The target is the putative Se/S carrier protein-like domain-containing protein from Oscillospiraceae, possibly a single domain of it: MKKTYIAMTSITYAYKAKTLFERNGIHCDVIRTPKNLGSGCGYSVAVRASSEQALALLDKHNIPHKSSYEI

The starting binder is an antibody Fv: VH: DVQLQESGPGLVKPSQSLSLTCTVTGYSITSANWWNWIRQFPGNKLEWMGYISAGGSTYYNPSLKSRISITRDTSKNQFFLQLNSVTTEDTATYYCAILDQNKDYWGQGTLVTVSA VL: DIVLTQSPTIMSVSPGEKVTLTCSASSSVSSSDLYWYQQKPGSSPKVWIYSASKLASGVPARFSGSGSGTSYSLTISSMEAEDAASYFCLQDYSYPLTFGGGTKLELK

Predicted structure:
Amino acid sequence: MKKTYIAMTSITYAYKAKTLFERNGIHCDVIRTPKNLGSGCGYSVAVRASSEQALALLDKHNIPHKSSYEI
Amino acid sequence: DVQLQESGPGLVKPSQSLSLTCTVTGYSITSANWWNWIRQFPGNKLEWMGYISAGGSTYYNPSLKSRISITRDTSKNQFFLQLNSVTTEDTATYYCAILDQNKDYWGQGTLVTVSA
Amino acid sequence: DIVLTQSPTIMSVSPGEKVTLTCSASSSVSSSDLYWYQQKPGSSPKVWIYSASKLASGVPARFSGSGSGTSYSLTISSMEAEDAASYFCLQDYSYPLTFGGGTKLELK
């Protein structure tokens, strides 16, 4: 199962991203940023989609984000 | 190392509820991942029942939606299955699991028999 | 729901023979979301092949996977006694996740 972790600029944007993904039928979870993705502070979304699909949807809706990592 | 272990009653009467616990060691259920319940019927058919995410969101197989509840106790690092209004067709081995591409973690499974 | 069909239900194979197990999907599945599981009696299933063609850790090189769309296969180049098990395909392309009905592979 494809999983994409996207570091978010704020917890508010993490929850906005979660709402957007779920409205589009994509399972999404808000978690603390994993150590291997960033500085270890802040929040990420864990998304059950490819990074291409997930980032395209965020960019289309002008939701800012940081780095991403696909598994 | 991550370990999962199912526990609960092995015998349940028809029309009652089935309740199982998955105890997780070696990894926090709130850190990451999706924590699954999967069952295997007599005759070996496997069914994905649902999962609870690290953030506590639940997703259920539509075939079970009106009868299933997945919850957790983060202080005990446990997550739970409740299946209501059981029939003999719910007799199965129940597994808790993380499905992680090239490496999975499954409990050993627990047989639940639904019988009068 | 995407239905995965595996046949035959039981297959008996002599040592050293080539084995091909098939998994048919009712609609197209991304190969990256197609898995194979091995299960021996008394044990939980183990991921064997992921992303349709990639071997899980510790899986012998005699195993391979292939396919795309609606048609996938698992191949054993030369049957060994330890390969006797049940094999299941799984898709996680769309919800709910669904497993194939399995093929029990027996040593003749």

The site spans the target's N-terminal Met1, Lys2 and Lys3, the helix residues Lys18 and Glu22, a stretch running from His27 into a strand at Cys28 and Asp29, and Ala46 to Arg48, with Tyr5 and Ile71 also within reach. Binder residues carry a VH or VL label and are numbered sequentially along each chain; unlabelled residues are the target's. All structures and binding changes here come from computational prediction, not measurement.

Step 1 makes VH S53R in CDR-H2, where the serine sits against Asp29 and hydrogen-bonds to it. Compared with the parent (the best design so far), predicted binding is worse. The variant cannot be placed reliably on the target. Arginine complements Asp29 in charge but is probably too long for this close contact.

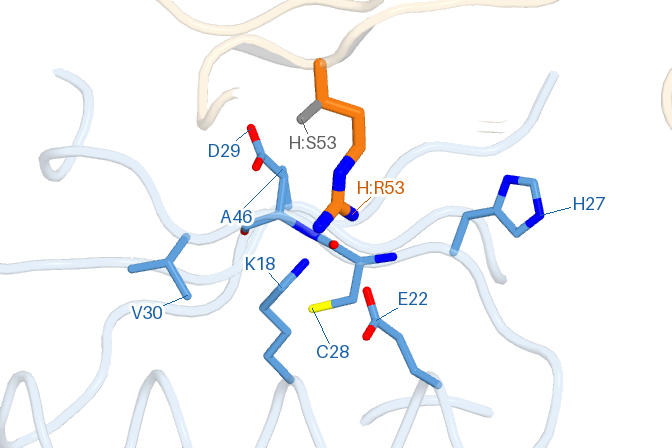
VH S53R overlaid on the parent's pose near His27, Cys28 and Asp29, with the old side chain gray, the new one orange and target residues blue. Dashes in these pictures mark polar contacts in a single prediction; the discussion ignores those that don't recur across predictions.

Step 2 pairs VH G55A with VL Y95A. The glycine's backbone bonds to Asp29, while the tyrosine rests on Met1 and His27 and hydrogen-bonds to Arg48. With the parent as the baseline, the pair lowers predicted affinity. No dependable binding mode emerges; a strained CDR-H2 turn or the missing ring could each be responsible.

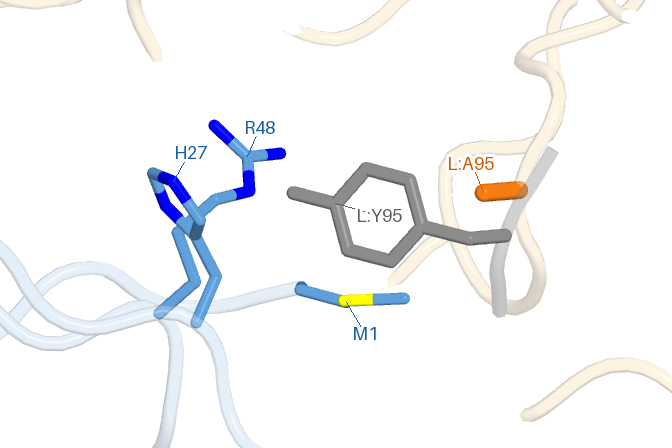
VL Y95A with Met1, His27 and Arg48.

Step 3 combines VH G55Y and VH Y59K, replacing the same glycine and a tyrosine that hydrogen-bonds to Glu22 and lies against His27. Introduced into the parent, they produce a loss in predicted binding. The modelled complex is too uncertain for its contacts to explain why.

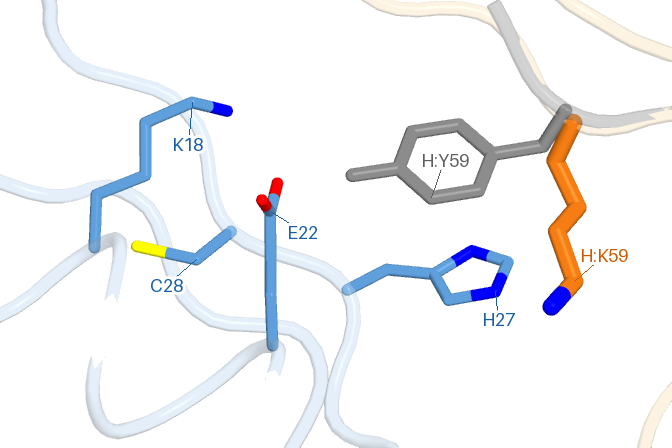
VH Y59K overlaid on the parent's pose beside Lys18, Glu22 and His27.

Step 4 makes VH N33S and VH D100A. The asparagine hydrogen-bonds to Lys3, which the aspartate only grazes. With both mutations present, the binder's hold is expected to stay about the same. Neither new residue keeps a steady contact, and VH Gln101 loses its bond to the Ile71 backbone, so these interactions seem to contribute little at this stage. The starting design remains the parent.

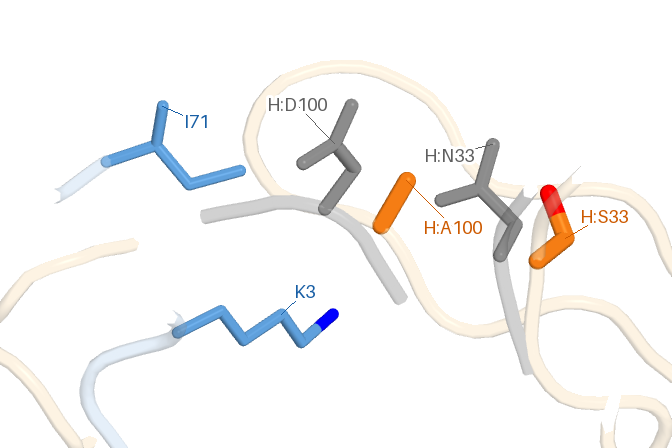
VH N33S and VH D100A with Lys3 and Ile71.

Step 5 makes VH N33D, at the asparagine bonded to Lys3, and VL Y93P, at a CDR-L3 tyrosine with no lasting target contact. The predicted interaction benefits greatly, and this variant becomes the parent. VH Asp33 forms a salt bridge with Lys3, VL Pro93 nestles against Lys2 and Arg48, and VL Asp33 gains a salt bridge with Lys2. The bonds from VH Gln101 to Ile71 and VL Asp92 to Met1 disappear. Charge pairing with the lysines plausibly outweighs these losses, though neither mutation can be credited alone.

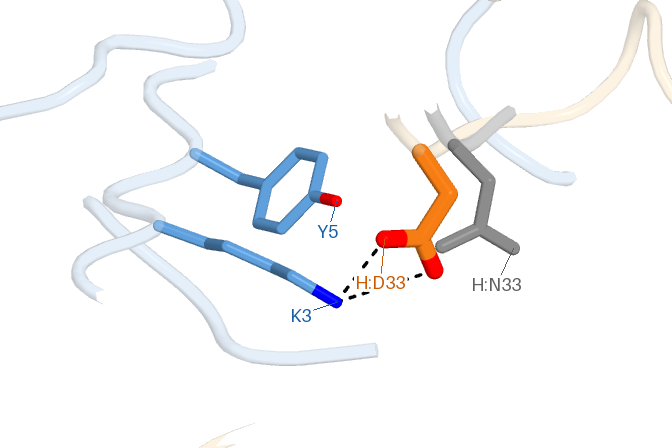
VH N33D with Lys3 and Tyr5.

Step 6 combines VL D33A, at the aspartate paired with Lys2, and VL L97M, at a leucine that brushes Arg48. The computed verdict is strongly detrimental. The methionine stays peripheral, the alanine makes no stable contact, and Lys2 also slips away from VL Ser32 and VL Pro93. Releasing Lys2 is the likely cost, which renewed contact between VH Gln101 and Ile71 does not offset.

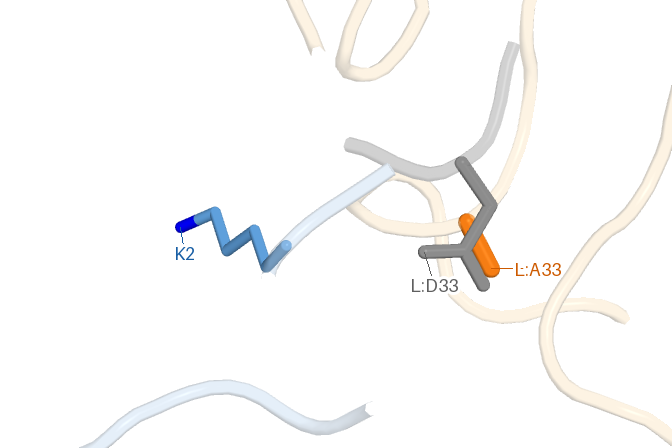
VL D33A with Lys2.

Step 7 makes VH Q101D in CDR-H3, where the glutamine now only skims Met1. Against the parent, predicted binding is better, and the mutation is carried forward. The aspartate hydrogen-bonds to the Met1 backbone. A short acidic side chain probably suits this spot because the start of the target chain is rich in positive charge.

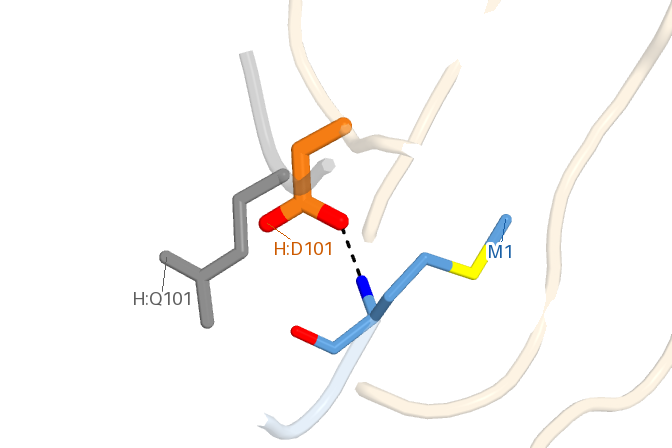
VH Q101D with Met1.

Step 8 makes VH Y51E, replacing a tyrosine that leans on His27 and hydrogen-bonds to it. Relative to the parent, this sharply lowers predicted affinity. The glutamate keeps a bond to His27 and adds a salt bridge with Arg48, but the ring's packing is gone, as is a salt bridge the parent makes between VH Asp100 and Lys3. The aromatic surface appears to be worth more here than a new charge pair.

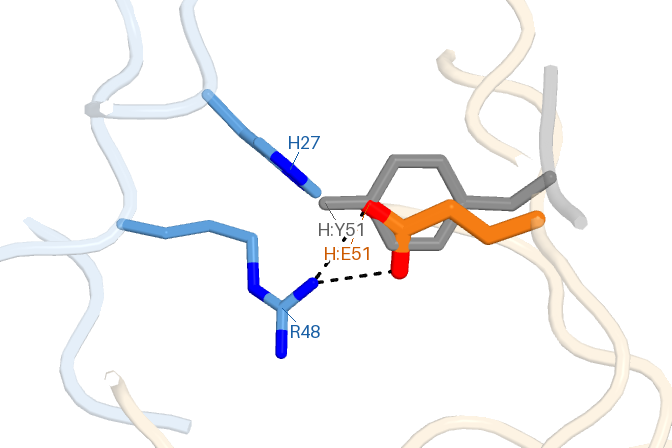
VH Y51E with His27 and Arg48.

Step 9 pairs VH Y51Q, at the same tyrosine on His27, with VH S57Y, at a serine that hydrogen-bonds to Lys18. Together they produce a large loss in predicted binding, and no trustworthy placement is found. Removing the ring at His27, crowding Lys18, or both may be the cause.

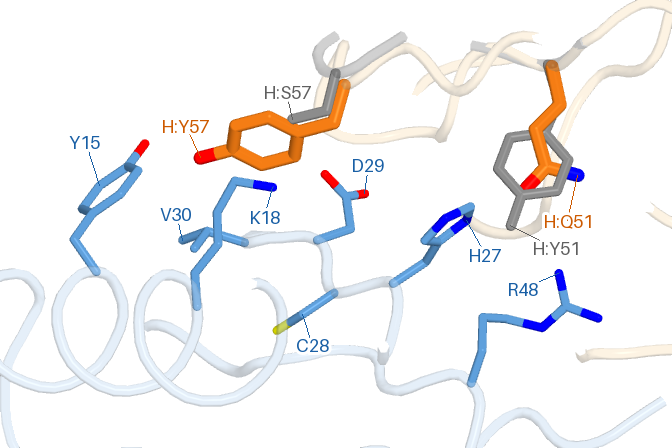
VH Y51Q and VH S57Y overlaid on the parent's pose near Lys18, His27, Asp29 and Arg48.

Step 10 makes VH Y59E and VL S30Y. In this parent the tyrosine hydrogen-bonds to Lys18, Glu22 and the Cys28 backbone and lies against Glu22 and His27; the serine just reaches Lys2. With these mutations, the binder's hold is expected to loosen markedly. VH Glu59 retains only the His27 contact, VL Tyr30 finds no steady partner, and neighbouring CDR-H2 bonds to His27 and Lys18 vanish. An acid near Glu22 is probably a poor substitute for the tyrosine's network.

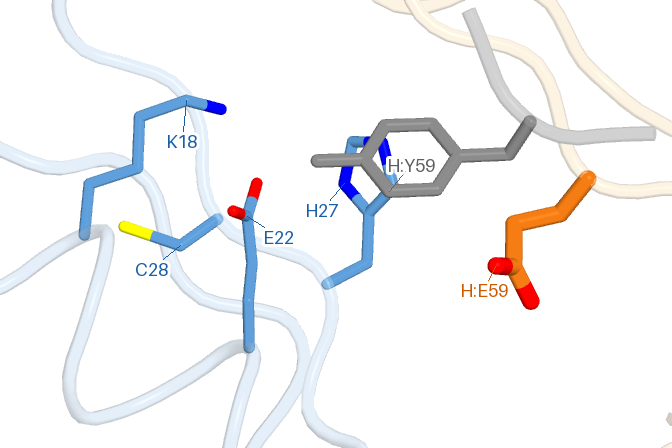
VH Y59E with Lys18, Glu22, His27 and Cys28.

Step 11 combines VH D33N and VH D101S, at the aspartates engaging Lys3 and the Met1 backbone. The modelled interaction suffers badly. The asparagine still hydrogen-bonds to Lys3, and the serine bonds to the backbones of Met1 and Ile71. Since hydrogen bonding survives, negative charge at one or both positions is likely what matters.

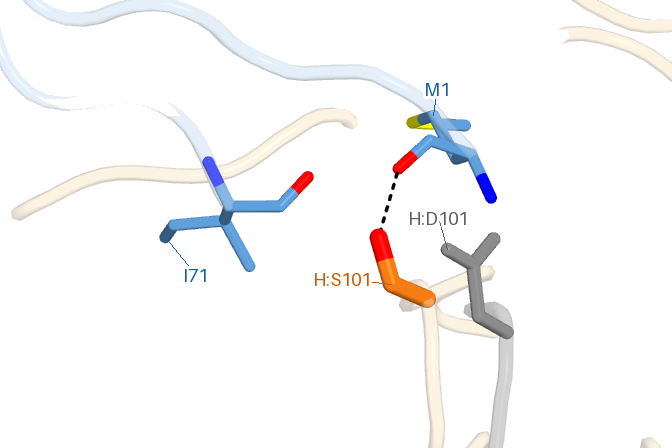
VH D101S with Met1 and Ile71.

Step 12 makes VH W34Q in CDR-H1, where the tryptophan spreads across Lys3, Ala46 and Arg48. The prediction finds it highly detrimental, with no well-defined complex. The broad indole presumably supplies a surface for the alanine and the long basic side chains that glutamine cannot match.

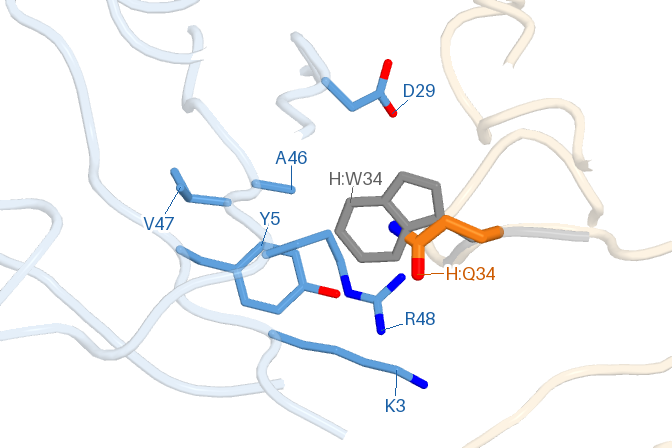
VH W34Q overlaid on the parent's pose near Lys3, Ala46, Val47 and Arg48.

Step 13 makes VL Y35I and VL Y95G. The first tyrosine presses against Met1 and bonds to its backbone; the second rests on His27. Predicted binding is far worse than the parent's. VL Ile35 hardly reaches Met1, VL Gly95 makes a backbone bond to His27, and VH Tyr59 loses its grip on Glu22 and Cys28. Losing either ring may unsettle the wider interface.

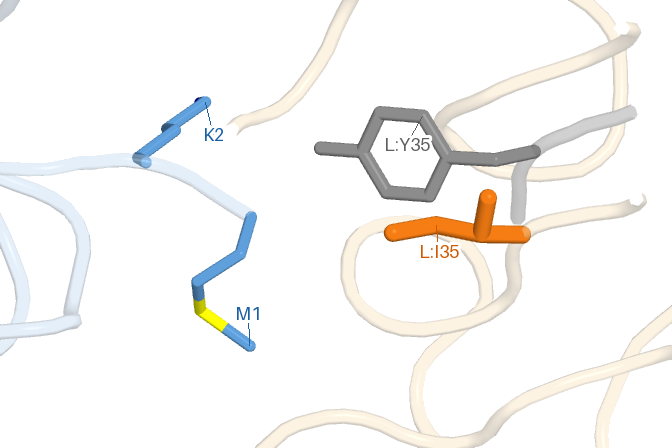
VL Y35I with Met1 and Lys2.

Step 14 makes VH Y59F and VL Y95F. Both tyrosines contact His27, and VH Tyr59 also bonds to Lys18, Glu22 and Cys28. Taking the parent as the baseline, the pair lowers predicted affinity. Both rings stay on His27, but the hydrogen bonds at VH position 59 are gone, and VL Pro93 leaves Arg48. The VH hydroxyl is the likelier cause, although this step does not isolate it.

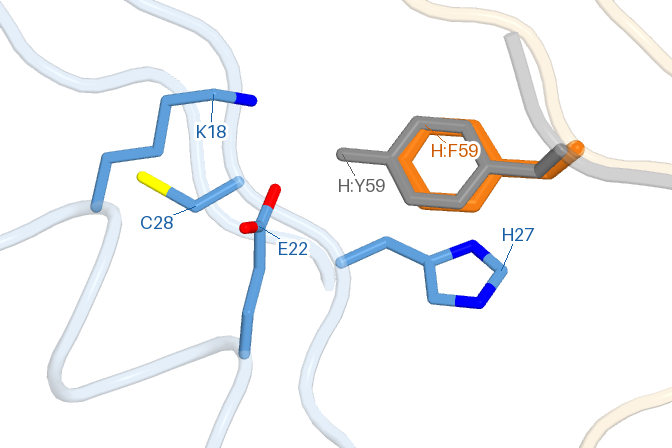
VH Y59F with Lys18, Glu22, His27 and Cys28.

Step 15 pairs VH Y59R, at that same tyrosine, with VL L90K, at a leucine in glancing contact with Met1. In the parent they produce a steep loss in computed binding. The arginine touches His27 without pairing with Glu22, the lysine has no consistent partner, and VL Tyr95 comes off His27. Lost hydrogen bonds and added positive charge facing a basic site may both contribute.

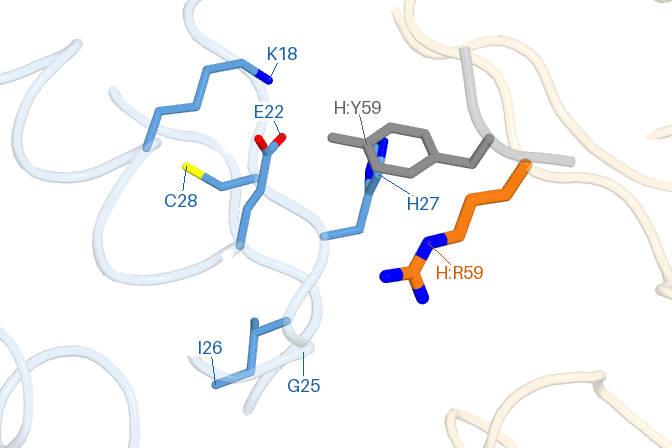
VH Y59R with Lys18, Glu22, His27 and Cys28.

Step 16 makes VH G56R and VH L99I. The glycine lies at the edge of Asp29, while the leucine sits against Met1 and bonds to Lys3 through its own backbone. With both present, the modelled hold loosens considerably. The arginine remains marginal, the isoleucine keeps neither contact, and VL Asp33 loses its salt bridge with Lys2. Branching close to the backbone may shift CDR-H3, though replacing the glycine could also hurt.

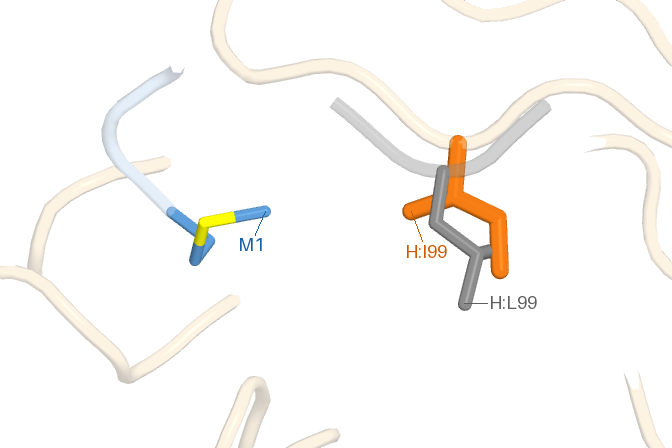
VH L99I with Met1.

Step 17 combines VL S32D, at a serine hydrogen-bonded to Lys2, with VL Y95F, at the tyrosine resting on His27. The predicted interaction benefits, and both mutations join the parent. The phenylalanine stays on His27 and the aspartate only grazes Lys2, so direct contacts do not explain the gain. Longer-range attraction to the basic N-terminus is one possibility. The apparent tolerance of VL Y95F also points to VH Y59F as the problem in step 14.

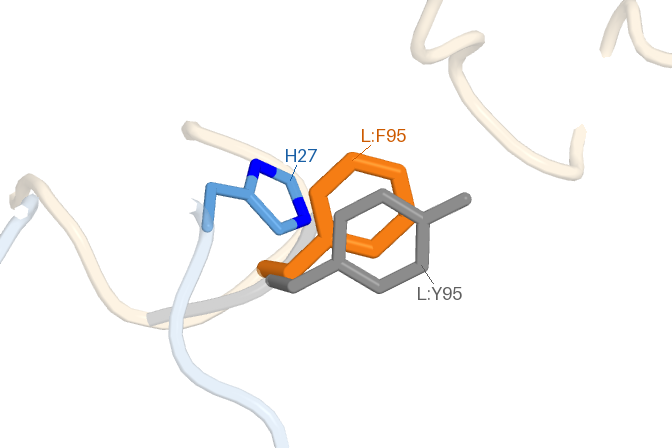
VL Y95F with His27.

Step 18 makes VH D100F and VH D101V, replacing the aspartates that pair with Lys3 and bond to the Met1 backbone. The predicted effect is severely detrimental. The phenylalanine merely brushes Met1 and Lys3, the valine lies against Met1, and VH Leu99 loses its bond to Lys3. Although VL Asp32 gains a salt bridge with Lys2, hydrophobic contact seems unable to replace the acids in CDR-H3.

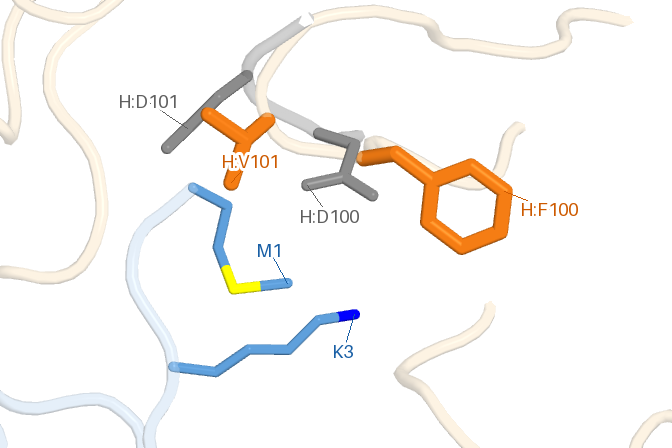
VH D100F and VH D101V with Met1 and Lys3.

The best design overall comes from step 17. It carries VH N33D and Q101D with VL S32D, Y93P and Y95F, has a confidently modelled interface, and is predicted to bind far better than the start.

Its sequence is: VH: DVQLQESGPGLVKPSQSLSLTCTVTGYSITSADWWNWIRQFPGNKLEWMGYISAGGSTYYNPSLKSRISITRDTSKNQFFLQLNSVTTEDTATYYCAILDDNKDYWGQGTLVTVSA VL: DIVLTQSPTIMSVSPGEKVTLTCSASSSVSSDDLYWYQQKPGSSPKVWIYSASKLASGVPARFSGSGSGTSYSLTISSMEAEDAASYFCLQDPSFPLTFGGGTKLELK

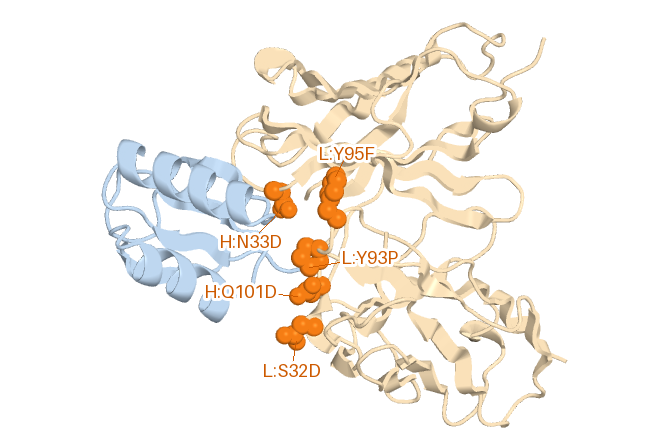
The whole final complex, with the target pale blue, the binder pale orange and side chains that differ from the start as orange spheres.

Against this target, the predictions favor an acidic surround for the N-terminus: VH Asp33 and VH Asp100 at Lys3, VH Asp101 at the Met1 backbone, and VL Asp33 at Lys2, with VL Asp32 nearby. VH Leu99 and VL Tyr35 cradle Met1, VL Asp92 pairs with Arg48, and VL Pro93 fits against Lys2 and Arg48.

Across the rest of the site they favor aromatic side chains: tryptophan at VH 34 over Lys3, Ala46 and Arg48, tyrosine at VH 51 on His27, and tyrosine at VH 59, whose hydroxyl reaches Lys18 and Glu22. At VL 95 a ring without the hydroxyl appears sufficient. Small residues from VH 53 to 57 seem to let CDR-H2 approach Asp29 and Lys18 closely.

The predictions argue against adding bulk to that loop, neutralizing the acids around the N-terminus, or trading interface rings for small or charged side chains, even where the trade creates a salt bridge.